The target is an archaeal nucleotidyltransferase domain-containing protein.

Target sequence: MKPKKILYENQEEVYDQAKDYLENILANCNCIKEAYIWASLVEGKFGVYETEYRNQTCSDIDLVIIMDEPVDIPKEWIFTKVEKSWFDLYNLGCFEYQGNKHQIDGLIVIPSKHDLDKMDKSLEGRLRRIF

Starting minibinder: GARKLSEAEFEELRKNNPDFQMLAEFFGLSYEEARRFLEQVVDDYPDMSFSDLYSEMKQFKRELNQ

Predicted structure:
């Protein structure tokens, strides 16, 4: 059963601080062409679960990262295989806010492999660009 | 809550949710995986936002890799 999530009171503040942090850590990867935030952080649903849920205590930061080639990915980013997905899933570490550690998931997408124009229309308004 | 879905129920739920359709393609869910996912979340599905669907589908795919 999914526990109640207590949302942060100032969603704009947590978004702004997260974006600043992400800009700094993503600058360490020269292969990134574009990077976006989406999901709970963008929807204003970022927060902390009252009890652990599926090994999570709080919301993840979720990124869509565009690379032409997956080269020079930082060694500290932890890969998880997701069969047949459009992306490679990486754990980029954590963002700390008000004493809570929010895992950062990076979904690396290679544009030559998929019809991104079709997907872009479905994503309109859901992605917020970092750079 | 989880329950089994008839073929007709599954197709109706899938057809009427563009977010689910896009996310299922993005995560590479097979027909059977998409059916199992919807069966797991069916009681909550009408009220699930995009980020709810994304988060549950991400965890669903992680658990399949175990």
């Amino acid at each position: 059963m999914k526990p109640k999530k207590i949302l942060y009171e100032n969603q704009e503040e947590v978004y702004d601080q997260a974006k600043d942090y992400l800009e700094n850590i993503l600058a360490n990867c020269n292969c990134i062409k574009e990077a976006y935030i989406w999901a709970s952080l963008v929807e204003g649903k970022f927060g902390v679960y009252e009890t652990e849920y599926r090994n999570q205590t709080c919301s993840d930061i979720d990124l869509v990262i565009i690379m032409d080639e997956p080269v020079d990915i930082p060694k500290e980013w932890i890969f998880t295989k997701v069969e047949k997905s459009w992306f490679d899933l990486y754990n980029l570490g954590c963002f700390e806010y008000q004493g809570n550690k929010h895992q950062i998931d990076g979904l690396i997408v290679i544009p030559s492999k998929h019809d991104l124009d079709k997907m872009d229309k479905s994503l309109e308004g859901r992605l917020r660009r970092i750079f | 809550g989880a329950r089994k879905l008839s073929e007709a129920e599954f197709e109706e739920l899938r057809k009427n949710n563009p977010d689910f359709q896009m996310l299922a393609e993005f995560f590479g869910l097979s027909y059977e995986e998409a059916r199992r996912f919807l069966e797991q979340v069916v009681d909550d599905y009408p009220d699930m936002s995009f980020s709810d669907l994304y988060s549950e589908m991400k965890q669903f795919k992680r658990e399949l890799n175990q």

Every structure here, and every gain, loss or neutral effect, is estimated by computation rather than measured.

The first candidate combines F50Y and R62E and is predicted to be severely damaging. In the parent sequence, binder F50 rests against target W38 and R126, and binder R62 forms a salt bridge with target D105. The candidate cannot be placed reliably on the target, so repulsion between the new glutamate and that aspartate is only a plausible explanation.

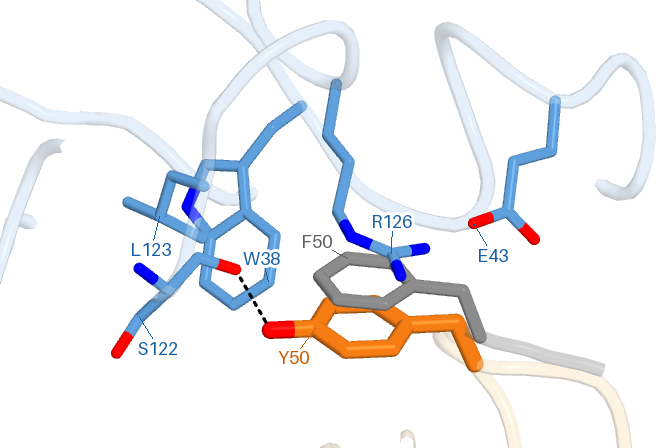
F50Y beside target W38, E43 and R126, with the old side chain gray, the new one orange and target residues blue. Dashes in these pictures mark polar contacts in a single prediction; a bond that most other predictions lack is treated as absent in the text.

F50L, S51D and Y54F together are predicted to be damaging. The leucine still reaches target W38 and R126, but binder D51 replaces hydrogen bonding to target E43 with a negative charge close to target E43 and D62. Y54F also removes the hydroxyl that bonded to target D62. Both changes seem poorly suited to this acidic patch.

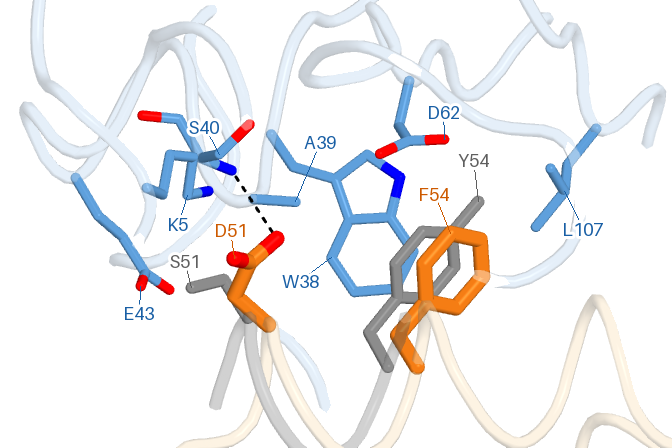
S51D and Y54F with target W38, S40, E43 and D62.

For F26R, S51Y and Q59E, the prediction is heavy damage. Binder F26 sat among target W38, W86, F87, L107, V109 and M119. Arginine leaves most of this hydrophobic cluster, bonding to target K118 and S122 instead of the W86 backbone. Binder Y51 no longer hydrogen-bonds to target E43, and binder E59 lies near the like charges of target D60 and D105.

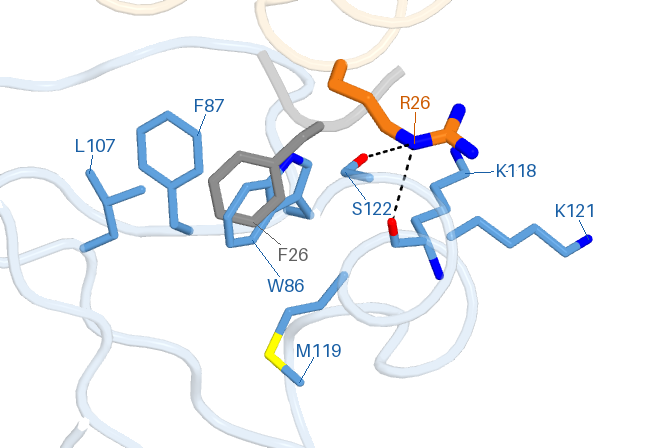
F26R with target W86, F87, K118 and S122.

E25L with E56D is predicted to be advantageous. Binder L25 keeps the backbone hydrogen bond to target W86 and offers its ring a nonpolar neighbour. The shorter binder D56 holds target K2 and Y53 but releases R54, which now bonds to binder Q40 and Q59. Either mutation could be responsible, and both enter the parent sequence.

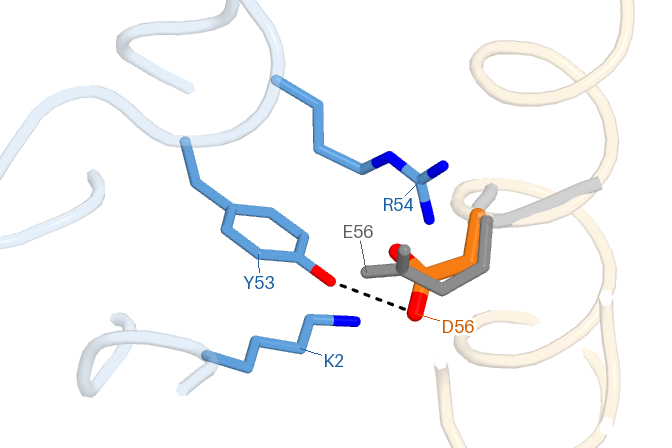
E56D with target K2, Y53 and R54.

F50L and S51D return, this time without Y54F, and are predicted to be severely damaging. The leucine loses target W38, and the aspartate again approaches target E43 and D62. Keeping binder Y54 is evidently not enough to make this pair acceptable.

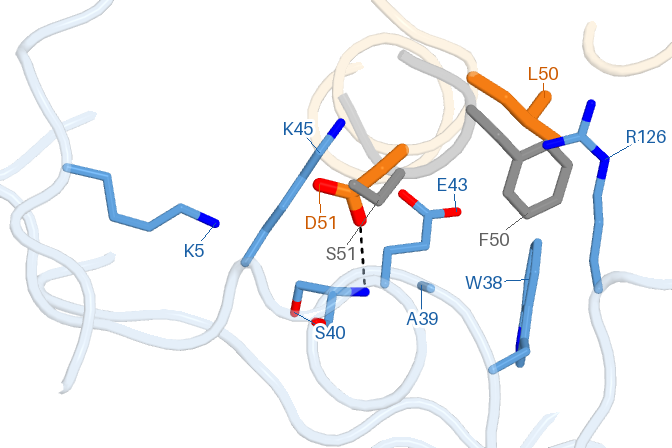
S51D and F50L with target W38, S40, E43 and R126.

A candidate carrying D52E, Q59N and K61M is predicted to be highly damaging. Binder D52 formed salt bridges with target K2 and K45, whereas glutamate only grazes K2, suggesting that length matters as well as charge. Binder N59 moves its hydrogen bond from target R54 to Q56, and binder M61 keeps target V82 but loses the bond to the E83 backbone.

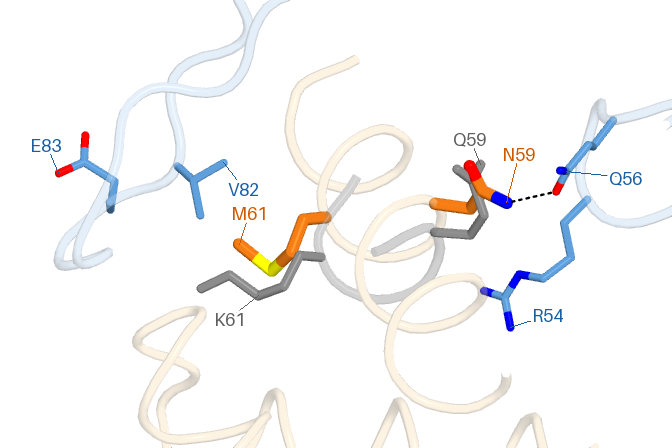
Q59N and K61M with target R54, Q56, V82 and E83.

Pairing F26V with K58R is predicted to do severe damage. The arginine preserves the salt bridges to target D60, D62 and D105, so suspicion falls on the valine. It retains only target F87 from the hydrophobic cluster, probably because it is too short, and the backbone bonds to target W86 disappear.

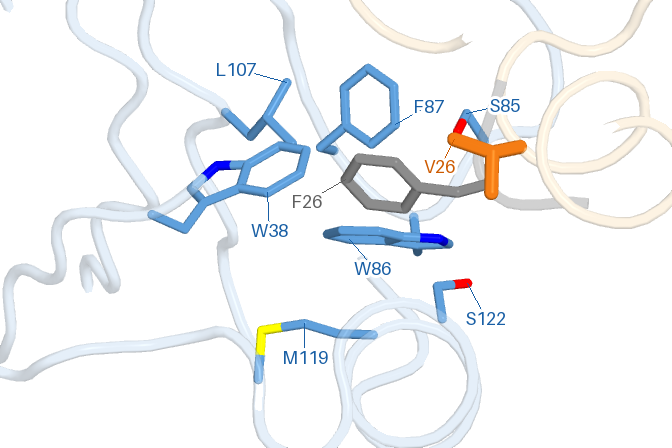
F26V with target W38, S85, W86 and F87.

F27Y, Y54L and E63N come out as damaging in the prediction. Binder Y27 adds contact with target L107, but binder L54 loses both that residue and the hydrogen bond to target D62. Binder N63 gives up the salt bridge to target R54, so several losses may contribute.

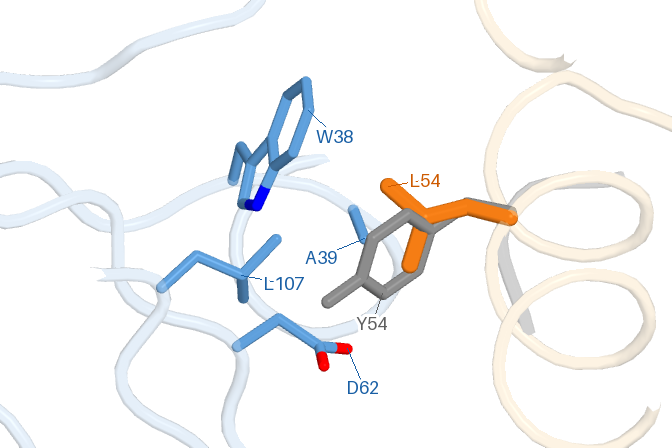
Y54L with target W38, A39, D62 and L107.

Next come F26M, P46E and K61M, predicted to be advantageous. Binder M26 keeps the backbone bond to target W86 and lies along target M119, S122 and L123, where a flexible hydrophobic chain may fit better than a ring. Binder E46 makes no lasting target contact, and binder M61 stays against target V82. The mutations are not separated here, and all three join the parent sequence.

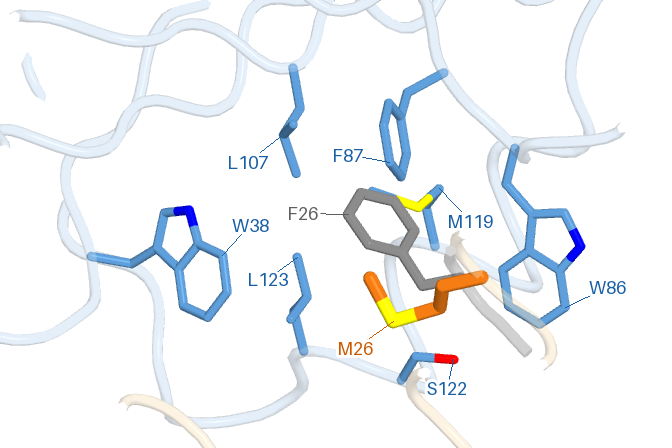
F26M with target W86, M119, S122 and L123.

L25E plus A34M is predicted to be damaging. Binder residue 25 loses its hold on target W86, and neighbouring binder M26 loses its backbone bond there too. Binder residue 34 has no stable contact with the target before or after, so any effect it has is presumably indirect.

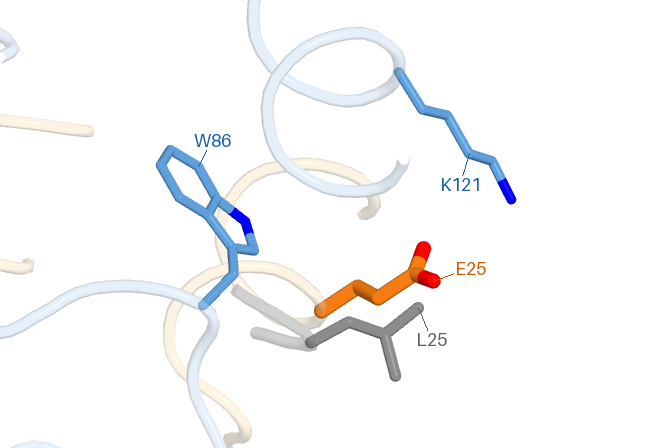
L25E with target W86 and K121.

With G28E and S51W, the predicted effect is damaging. Where glycine only brushed the target, binder E28 gains hydrogen bonds to target S85 and a salt bridge to K118. However, the tryptophan loses serine's bond to target E43, and binder L25 and M26 lose their backbone bonds to target W86. The new polar contacts apparently do not compensate.

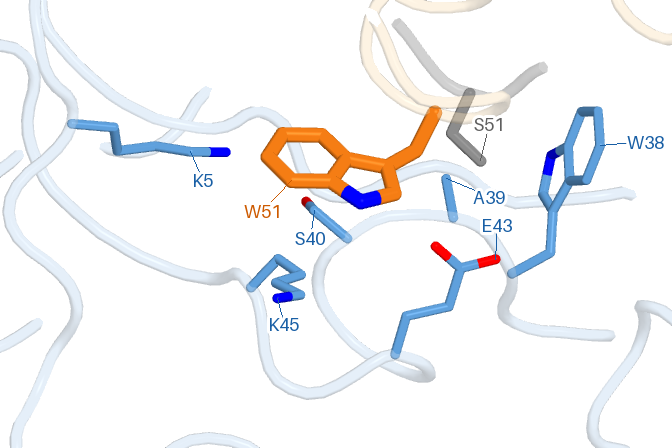
S51W with target A39, S40 and E43.

F27W, Q59R and M61Q are predicted to be tolerated, with little net change. Binder W27 reaches beyond target F87 to V82 and L89, binder R59 adds a salt bridge to target D60, and binder Q61 still meets target V82. Loss of the bond from binder Y54 to target D62 may offset these gains. The parent sequence stays as it is.

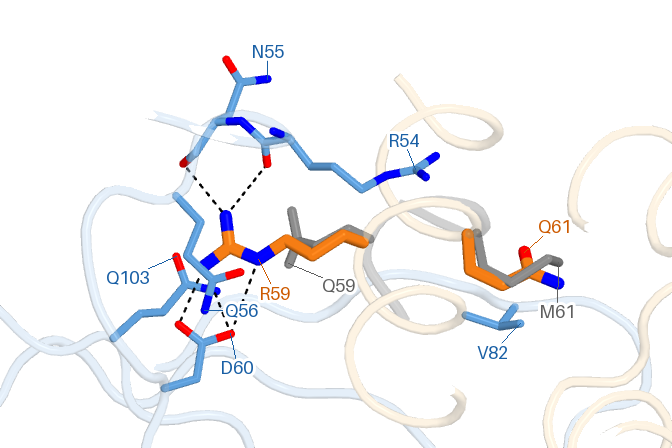
Q59R and M61Q with target R54, N55, D60 and V82.

L25E, now accompanied by Y45L, is predicted to be tolerated and is not carried forward. This time the glutamate keeps leucine's contacts with target W86, while binder residue 45 remains off the interface. Leucine therefore looks optional at binder position 25, which casts some suspicion on A34M in the earlier pairing.

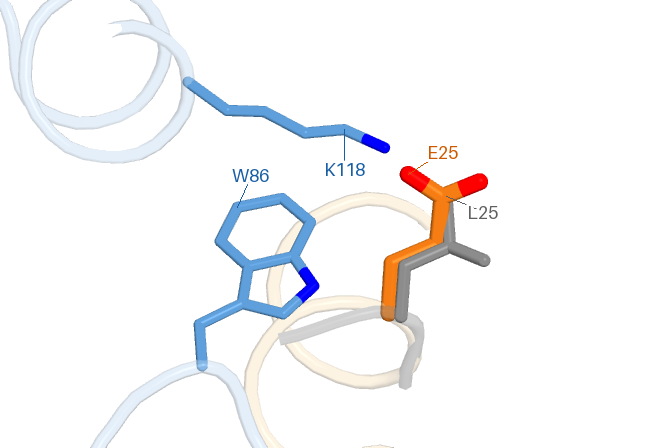
L25E with target W86 and K118.

M26F with M61Q is predicted to be severely damaging. The restored ring reaches target W38, F87 and L107 but loses M119, S122 and the W86 backbone bond. Since M61Q keeps target V82 and appeared in a tolerated candidate, M26F is the likelier cause.

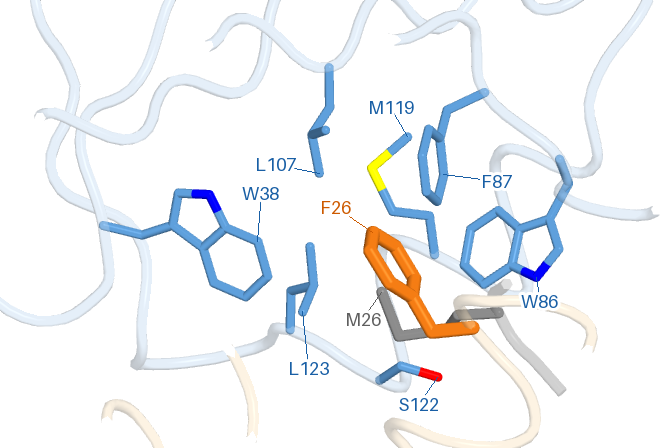
M26F with target W38, W86, F87 and M119.

The combination of Y31R, A34M and Y45L is predicted to be damaging. None of these positions engages the target consistently, so direct contacts do not explain the result. A shift within the binder is possible, as binder Y54 loses its bond to target D62.

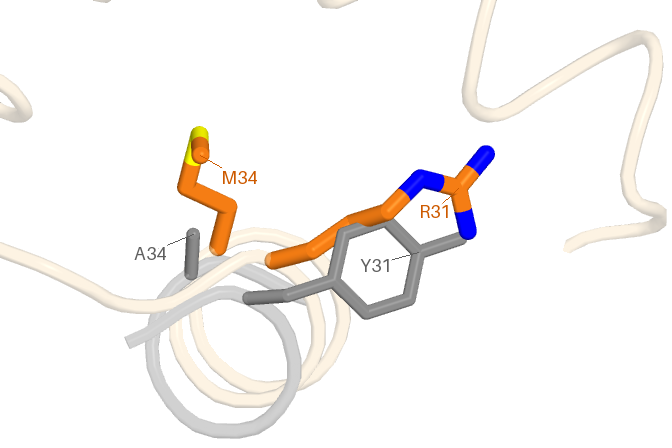
Y31R and A34M, with no target residue near enough to draw.

For F27Y and R62K, severe damage is predicted. Binder Y27 adds target V82 to its F87 contact, and binder K62 keeps the salt bridge to target D105 while losing T80. These local changes look modest, and the loss of the backbone bonds from binder L25 and M26 to target W86 may matter more.

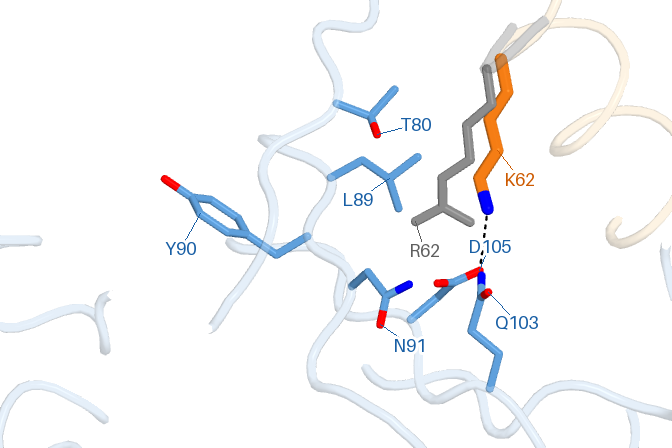
R62K with target T80, L89 and D105.

F60M and R62N are predicted to be tolerated, leaving the parent sequence unchanged. Binder residue 60 only skims target R54 in either form. Binder N62 trades the salt bridge with target D105 for a hydrogen bond to target T80, while binder D56 regains target R54. A positive charge at binder position 62 thus seems dispensable.

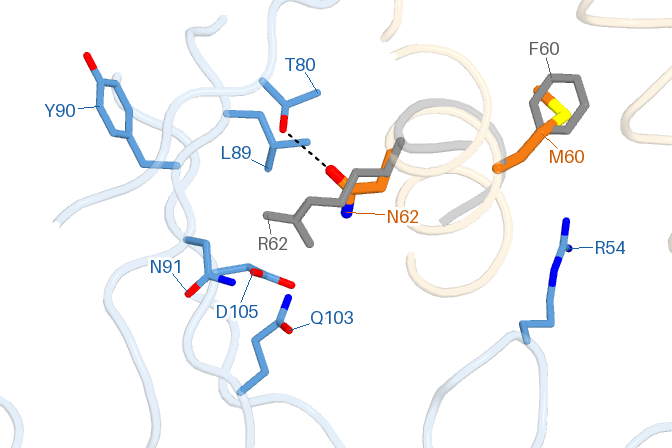
R62N and F60M with target R54, T80 and D105.

The best design overall comes from the ninth candidate. It carries E25L, F26M, P46E, E56D and K61M, which together are predicted to be strongly advantageous relative to the start.

Final sequence: GARKLSEAEFEELRKNNPDFQMLALMFGLSYEEARRFLEQVVDDYEDMSFSDLYSDMKQFMRELNQ

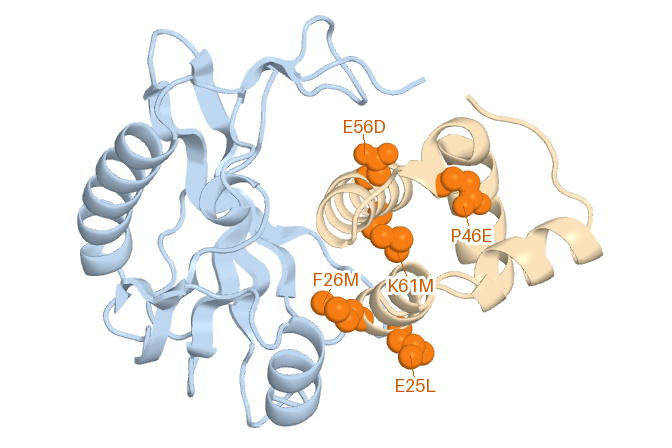
The final complex, with the target pale blue, the binder pale orange and the mutated side chains as orange spheres.

Against this target, the predictions favor backbone hydrogen bonds from binder positions 25 and 26 to target W86, with a flexible, hydrophobic methionine at 26 reaching target M119 and L123. They also favor aromatic binder F50 and Y54 against target W38, a small hydrogen-bonding binder S51 beside target E43, and a positive side chain at binder 58 facing target D60, D62 and D105. Acidic binder D56 and E63 complement target K2 and R54, respectively. Binder side chains 25, 27 and 59 to 62 allow some variation, depending on the substitution and its partners.

The predictions argue against acidic or bulky residues at binder 51, replacing binder F50 or Y54, and arginine, valine or a return to phenylalanine at binder 26. Because every candidate changes several residues at once, these preferences remain inferences from combinations.